Engineer: The target is a YkgJ family cysteine cluster protein from Acidobacteriota: MPCPSPSCRMSLRMIEEHYLDIVASVDEEFARNRRLYGEKIRCRAGCTECCYQLFQITEIEAAHISEGIQKFEPGKREALRTRAREYTEARGKLVTEQGEPESWGNLPPSGTRLACPALVDDVCTIYEFRPLMCHKFGMPLYNPDKPDQVFACELNFKNGEEIEDSNLIQIQTSLHRAWKELQSDYNRAGRYRDPEPLTVARAILEDFSRCAEEEASNSAGPGV

The starting design is a 64-residue minibinder: MKRYRLVDDPDESLVAFLAFHYDDIDEDEVTVEEAIRLALEHDDGRVIISTFIQNRLRLYRPER

Folding the sequences together gives this model.
């Protein structure tokens, strides 16, 4: 069947499969970190501190959210979109009233807090489609390109607590390489398009799951 | 076994993070303000700055 080019749609499906494999591996690493570090990691079911930290996401993560919420009941999806619009307005006010100069990318100041549009009554309404940071935030983070550094959430490993584990380095090295490979594959198929801040709210309000091929089809062949 | 201890300096943490991403940033030679300016000259600088600053991550380094 001489179909529309499958390259973008097939590539994005393969990218999502890799993304989900990485997410599963991150969940396994987080569980290992919980067992190893015990009370030094304060992340628990019901902790929502990261849900207030105005983080940004990648287009891969946004696409996954955009696709996932299409499965919601229309009323639930519209309620979520209403919260995303409110978030967008509130974030804009925070940038204007407290924000860094435009030369810093219109970012709210560090430490600013605003509830994620997906957070309702302390429950994430897009839990199944959470961006990668929401899966890994509570564990110590290692990057093999900077072996003298580990980063951890300010709520964990407090008051002189140390991070000790030679296996941390080994396991997270492979996760880091897998993530970089995935971003490279995405750039070839659905490349980063937009310098504007990419948030969960944008993934709710805009459809990041659409292929460039679908855009071309809607243009109705301008080159004829 | 490596033991990583908190570096209790937010500016050092940010500069170290930006220098990790960009070879033209030498963490020993720049202030935090200079590091941010240099990072923003890159196409993805805004994303890199926002992803990690907004998460309030803390830097840990190995003991010598």
């Amino acid at each position: 069947m001489p179909c529309p080019s499958p390259s973008c749609r097939m590539s994005l499906r393969m990218i999502e499969e890799h993304y989900l494999d990485i997410v599963a591996s991150v969940d396994e690493e987080f569980a290992r970190n919980r067992r190893l570090y015990g009370e030094k990691i304060r992340c628990r079911a019901g902790c929502t501190e990261c849900c207030y930290q105005l983080f940004q996401i990648t287009e891969i993560e946004a696409a996954h959210i955009s696709e996932g919420i299409q499965k919601f009941e229309p009323g639930k999806r519209e309620a979520l979109r209403t919260r995303a619009r409110e978030y967008t307005e509130a974030r804009g006010k925070l940038v204007t009233e407290q924000g860094e100069p435009e030369s810093w990318g219109n970012l709210p100041p560090s430490g600013t807090r605003l509830a994620c549009p997906a957070l309702v009554d302390d429950v994430c309404t897009i839990y199944e489609f959470r961006p990668l940071m929401c899966h890994k935030f509570g564990m110590p983070l290692y990057n093999p390109d900077k072996p003298d550094q580990v980063f951890a959430c300010e709520l964990n490993f407090k008051n002189g607590e140390e991070i000790e584990d030679s296996n941390l380095i080994q396991i997270q090295t492979s996760l880091h390489r897998a993530w970089k490979e995935l971003q490279s594959d995405y750039n070839r198929a659905g490349r980063y398009r937009d310098p504007e801040p990419l948030t969960v709210a944008r993934a709710i309000l805009e459809d990041f799951s659409r292929c460039a091929e679908e855009e071309a089809s809607n243009s109705a062949g301008p080159g004829v | 076994m490596k033991r990583y201890r908190l570096v209790d300096d937010p500016d050092e943490s940010l500069v170290a993070f930006l220098a990790f991403h960009y070879d033209d940033i030498d963490e020993d030679e720049v202030t935090v303000e200079e590091a941010i300016r240099l990072a923003l000259e890159h196409d993805d600088g805004r994303v890199i700055i926002s992803t990690f600053i907004q998460n309030r991550l803390r830097l840990y380094r190995p003991e010598r």

How does it sit?

Analyst: Its second strand pairs with the backbone of target Val150 and Ala152. Its first helix meets target Phe151, and its other helices lie against the target's Trp104 to Ser110 stretch. All structures and effects here come from computation, not experiment.

Engineer: How does it bind with threonine in place of Tyr60 and histidine in place of Pro62?

Analyst: Far more weakly, by prediction, with no reliable pose. Binder Tyr60 originally contacts target Val150, Ala152, Phe157 and Ile163, and Pro62 meets target Asp148. Threonine probably cannot cover that hydrophobic patch, though either mutation could be responsible.

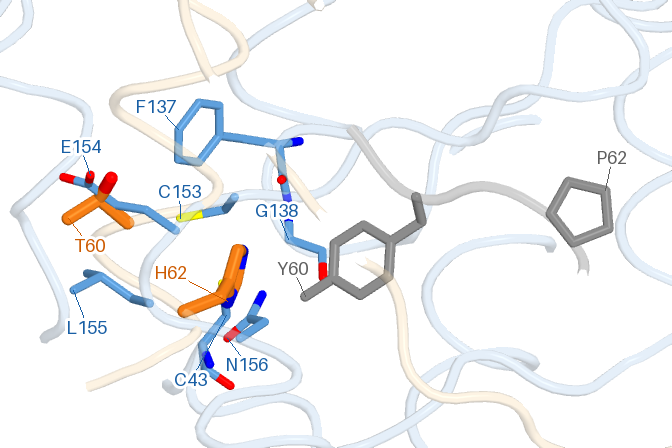
Threonine in place of Tyr60 and histidine in place of Pro62, overlaid on the earlier pose near target Phe137 and Glu154, with old side chains gray, new ones orange and target residues blue. Only one of the repeated predictions is pictured each time, with dashes for its possible hydrogen bonds; the text follows the consensus of the predictions, so the two can differ.

Engineer: Should I expect a boost from histidine in place of Gln54 and methionine in place of Arg56?

Analyst: No, expect a steep decline. Binder Gln54 hydrogen-bonds to the backbone of target Pro108, and Arg56 forms a salt bridge with target Glu154, which methionine cannot do. The variant has no dependable placement to inspect.

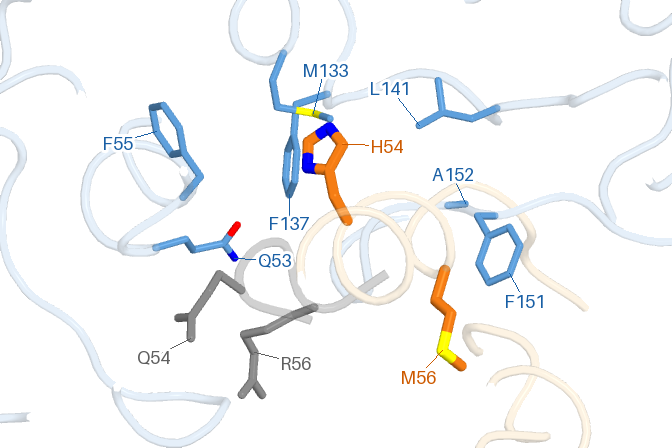
Histidine in place of Gln54 and methionine in place of Arg56, overlaid on the earlier pose near target Phe55 and Phe137.

Engineer: Were it to carry tyrosine in place of both Arg3 and Leu59, how would it fare?

Analyst: Likely worse than the start. The pose changes: binder Tyr3 gives up arginine's salt bridge to target Glu164 and meets target Gln149 and Phe151, Leu59's former partners. Binder Tyr59 finds no lasting contact.

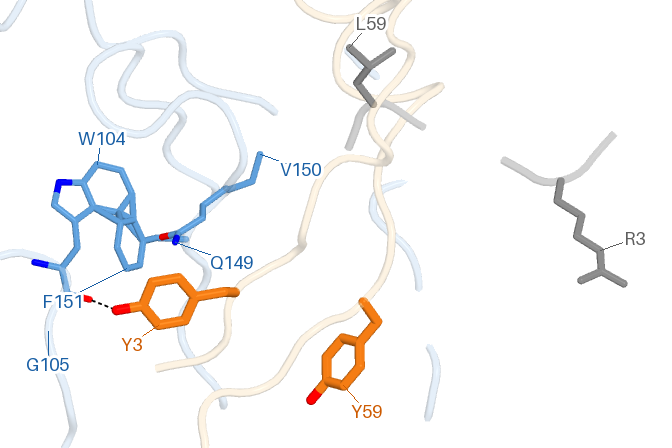
Tyrosine in place of Arg3 and Leu59 near target Trp104 and Phe151, with the old binder overlaid on the new pose.

Engineer: Is phenylalanine in place of His21, with lysine in place of Ile53, a gain-of-binding variant?

Analyst: Yes, it gains predicted binding and becomes the best design so far. Binder Phe21 rests against target His176, where histidine has no regular partner. Ile53 only meets target Ser110, whereas Lys53 makes a backbone hydrogen bond there and lies along target Trp104 and Leu107. Together, these additions seem to outweigh binder Arg5's lost salt bridge to target Glu162.

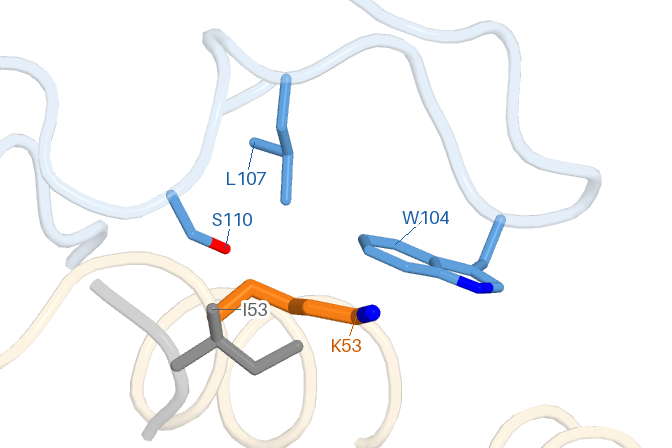
Lysine in place of Ile53, with target Trp104, Leu107 and Ser110.

Engineer: Against that design, describe glutamate in place of Leu40 with valine in place of Leu59.

Analyst: Modelled binding is much weaker. Binder position 40 only grazes the target either way, and Val59 retains target Gln149 and Phe151, so the contacts leave the drop unexplained.

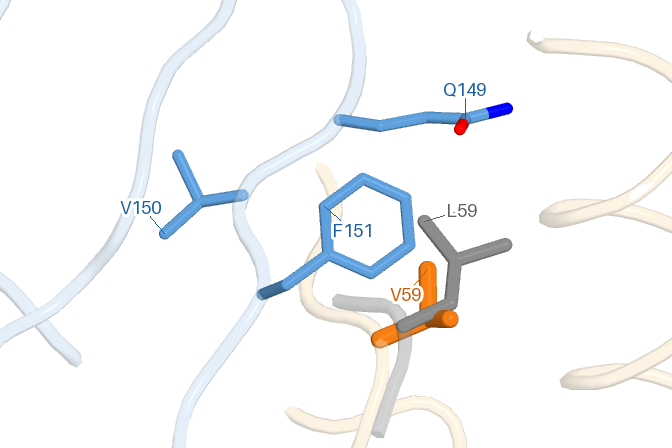
Valine in place of Leu59, with target Gln149 and Phe151.

Engineer: Should histidine in place of Gln54, alone, boost binding?

Analyst: No, expect about the same, so glutamine stays. Histidine preserves the contact with target Leu54 and the hydrogen bond to target Pro108, while binder Lys53 gains a salt bridge to target Glu100. This suggests that replacing Arg56 drives the earlier paired loss, although the background differs.

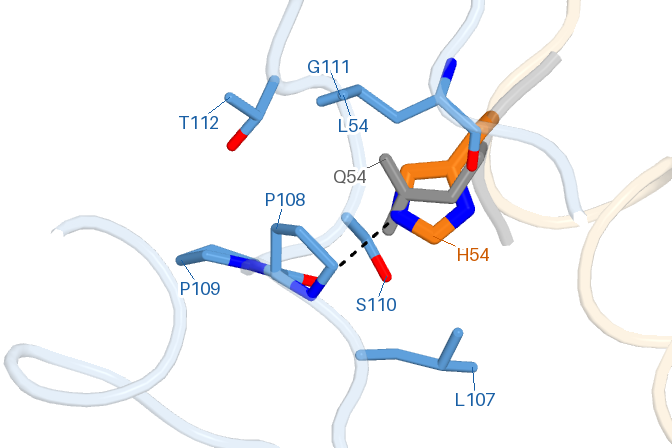
Histidine in place of Gln54, with target Leu54 and Pro108.

Engineer: How would arginine in place of Phe20 and isoleucine in place of Ser50 fare?

Analyst: Likely far worse, with no credible pose. Binder Phe20 nestles among target Leu141, Tyr142, Asn143 and Phe151, and Ser50 fits against target Gln56 and Leu107. Charge in the first site or bulk in the second could be disruptive.

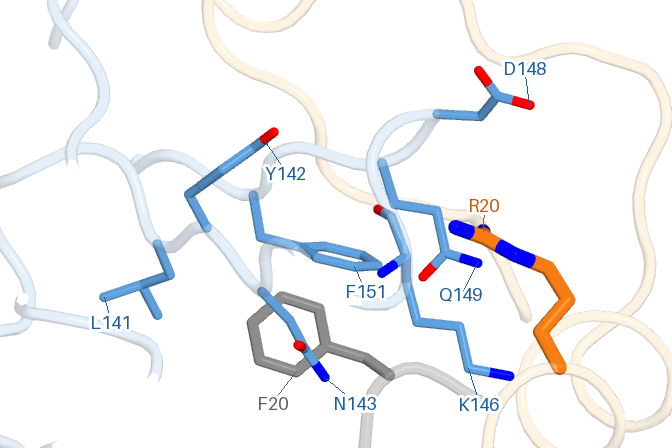
Arginine in place of Phe20, overlaid on the earlier pose near target Leu141, Tyr142 and Phe151.

Engineer: Does tyrosine in place of both Met1 and Ala19 count as a gain?

Analyst: No, predicted binding falls sharply, and the placement becomes uncertain. Binder Met1 lies against target Glu164 and Ser166, while Ala19 just brushes target Lys146. The rings may not fit, but these contacts cannot establish that.

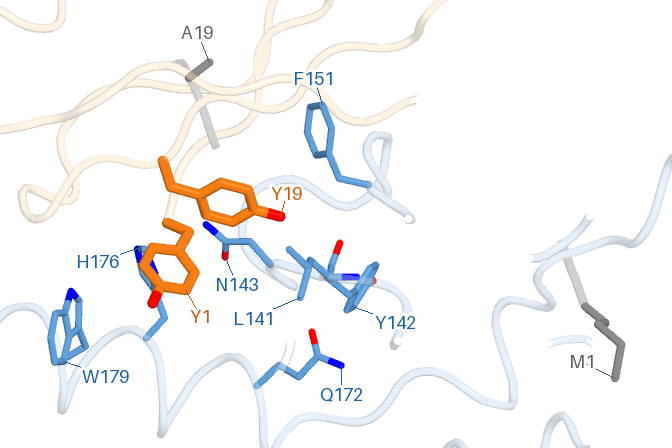
Tyrosine in place of Met1 and Ala19, overlaid on the earlier pose near target Tyr142 and His176.

Engineer: Describe binding with methionine in place of Leu57.

Analyst: It is predicted to be tighter, making this the best design so far. Both side chains touch target Phe151 and Ala152, but methionine trades target Phe137 for Leu141 and Cys153. Its flexible, unbranched chain plausibly fits this hydrophobic surface better. Binder Thr51 and Asn55 also gain target Met133, and binder Gln54 gains target Phe55.

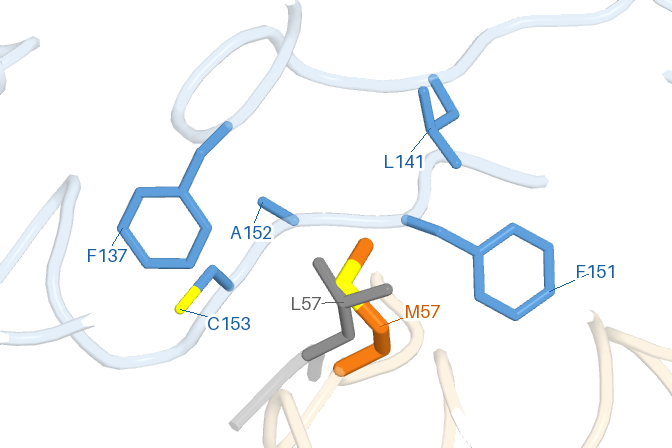
Methionine in place of Leu57, with target Leu141, Phe151 and Cys153.

Engineer: Should I expect a boost from lysine in place of Arg58 and valine in place of Tyr60?

Analyst: No, expect a large decline. The backbone pairing survives, but Lys58 lacks arginine's salt bridge to target Glu154, and Val60 keeps target Val150 while losing Ala152 and Ile163. Binder Arg61's bridge to target Asp148 also goes. Strand pairing apparently needs support from side chains.

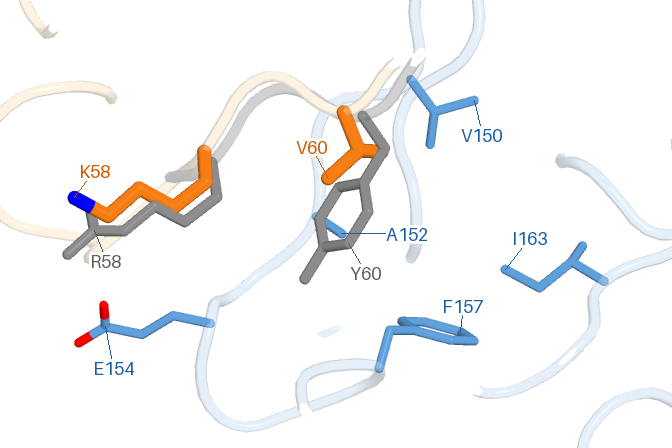
Lysine in place of Arg58 and valine in place of Tyr60, with target Val150, Glu154 and Ile163.

Engineer: Were the binder to carry threonine in place of Val47, how would it do?

Analyst: Likely much worse. Valine sits against target Thr58, while threonine holds no stable contact. Their sizes are similar, so the added polarity may be responsible. Binder Asp43's hydrogen bond to target Asn187 is among other losses, though binder Tyr60 gains one to target Phe157.

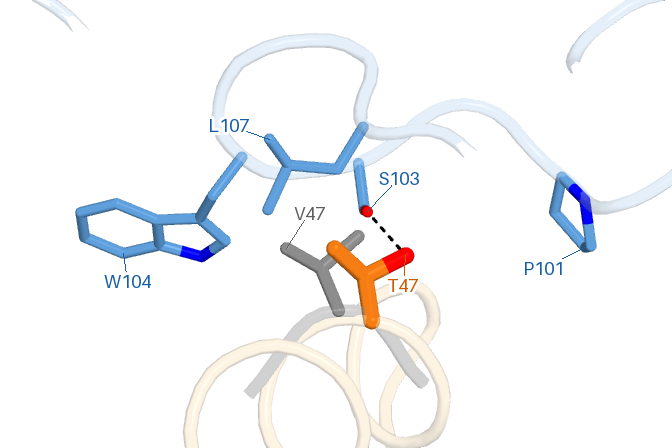
Threonine in place of Val47 near target Trp104 and Leu107, with the old binder overlaid on the new pose.

Engineer: Is valine in place of Tyr4, with threonine in place of Gln54, a gain?

Analyst: No, it loses predicted binding. Binder Tyr4 hydrogen-bonds to the backbone of target Pro147 and Ile163 and touches target Val150, whereas valine merely skims the surface. Binder Thr54 bonds to target Leu54's backbone instead of Pro108's. Shorter reach at either position could matter.

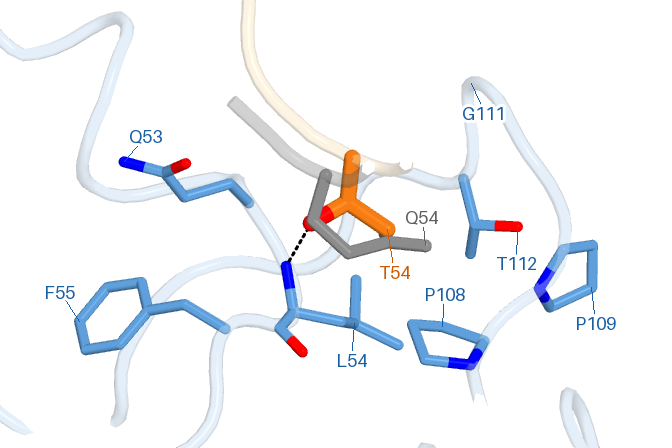
Threonine in place of Gln54, with target Gln53, Leu54 and Pro108.

Engineer: How does the variant with tyrosine in place of Phe17 bind?

Analyst: More weakly, in the model. Either ring meets target Phe151, but the binder's third helix loses contacts with target Phe55, Thr58 and Met133. Accommodating the hydroxyl may shift the binder.

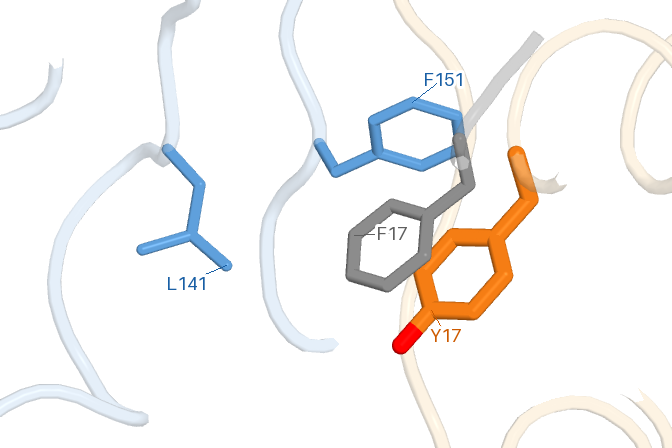
Tyrosine in place of Phe17, with target Leu141 and Phe151.

Engineer: Should tyrosine in place of Met57 boost binding?

Analyst: No, expect a severe drop, with no trustworthy pose. The space methionine fills among target Leu141, Phe151, Ala152 and Cys153 probably suits an aliphatic chain better than a bulky, rigid ring.

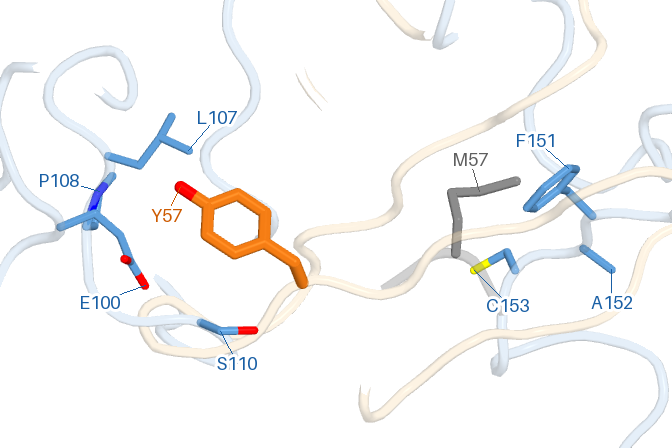
Tyrosine in place of Met57, overlaid on the earlier pose near target Phe151 and Cys153.

Engineer: How would arginine in place of Lys2 and methionine in place of Asn55 fare?

Analyst: Likely better, and both are carried forward. Binder Lys2 makes only glancing contacts, whereas Arg2 hydrogen-bonds to target Pro147's backbone and lies against target Asp165. Binder Met55 gives up asparagine's hydrogen bond to target Gln53, but touches that residue and target Met133 while adding Cys50, Phe55 and Phe137. That largely nonpolar pocket should suit methionine, though either mutation may supply the gain.

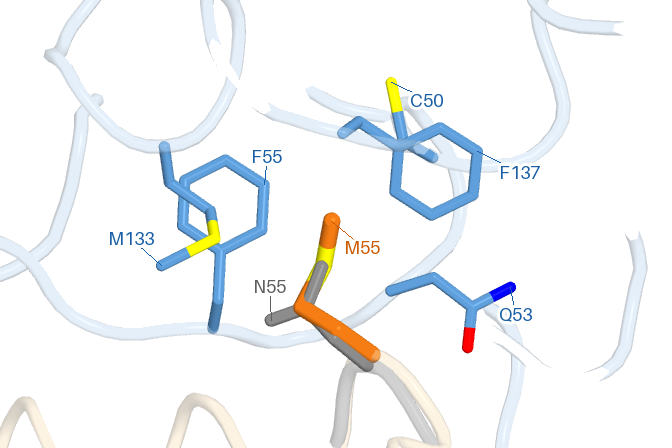
Methionine in place of Asn55, with target Cys50, Phe55, Met133 and Phe137.

Engineer: Is valine in place of Ile36 a gain-of-binding variant?

Analyst: No, it is predicted to be about neutral, so isoleucine stays. Both rest on target Trp104, suggesting that the extra carbon matters little.

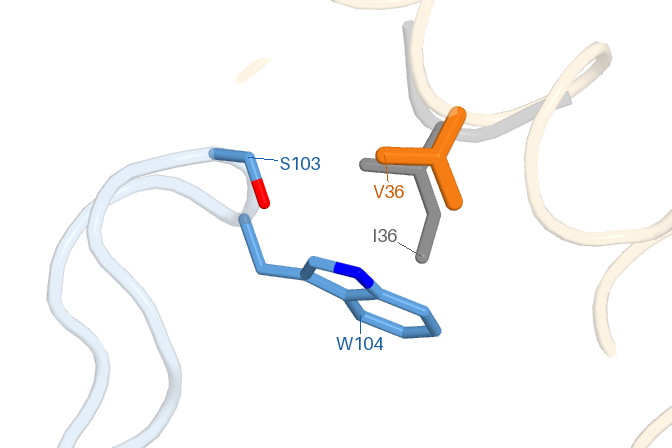
Valine in place of Ile36, with target Ser103 and Trp104.

Engineer: Which design is best overall?

Analyst: The one carrying Arg2, Phe21, Lys53, Met55 and Met57, predicted to bind far better than the start, with a confidently modelled interface: MRRYRLVDDPDESLVAFLAFFYDDIDEDEVTVEEAIRLALEHDDGRVIISTFKQMRMRLYRPER

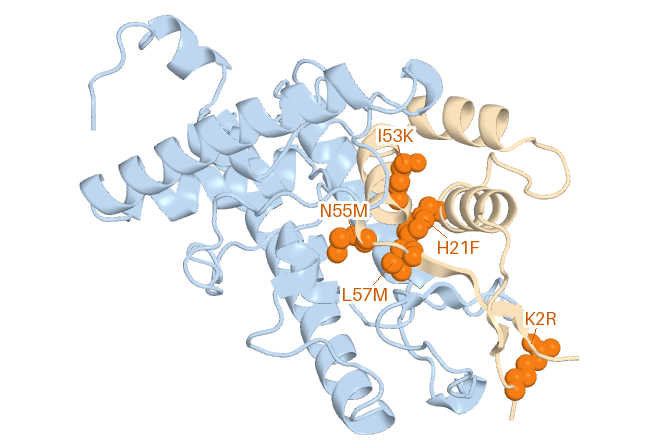
The final complex, with the target pale blue, the binder pale orange and the changed side chains as orange spheres.

Engineer: What does this target want from a binder?

Analyst: The predictions favor a strand paired with target Val150 and Ala152, with binder Tyr60 covering the adjoining hydrophobic patch and binder Arg56 and Arg58 facing target Glu154. They favor flexible nonpolar chains at binder positions 55 and 57, phenylalanines at 17, 20 and 21, valine at 47, lysine at 53, and hydrogen-bond donors at 2, 4 and 54 long enough to reach the target's backbone.

They disfavor added hydroxyls at binder positions 17 and 47 and tyrosine at 57. Less certainly, since those mutations come in pairs, they also argue against shrinking binder Tyr4 or Tyr60, putting charge at position 20, or removing the salt bridges to target Glu154.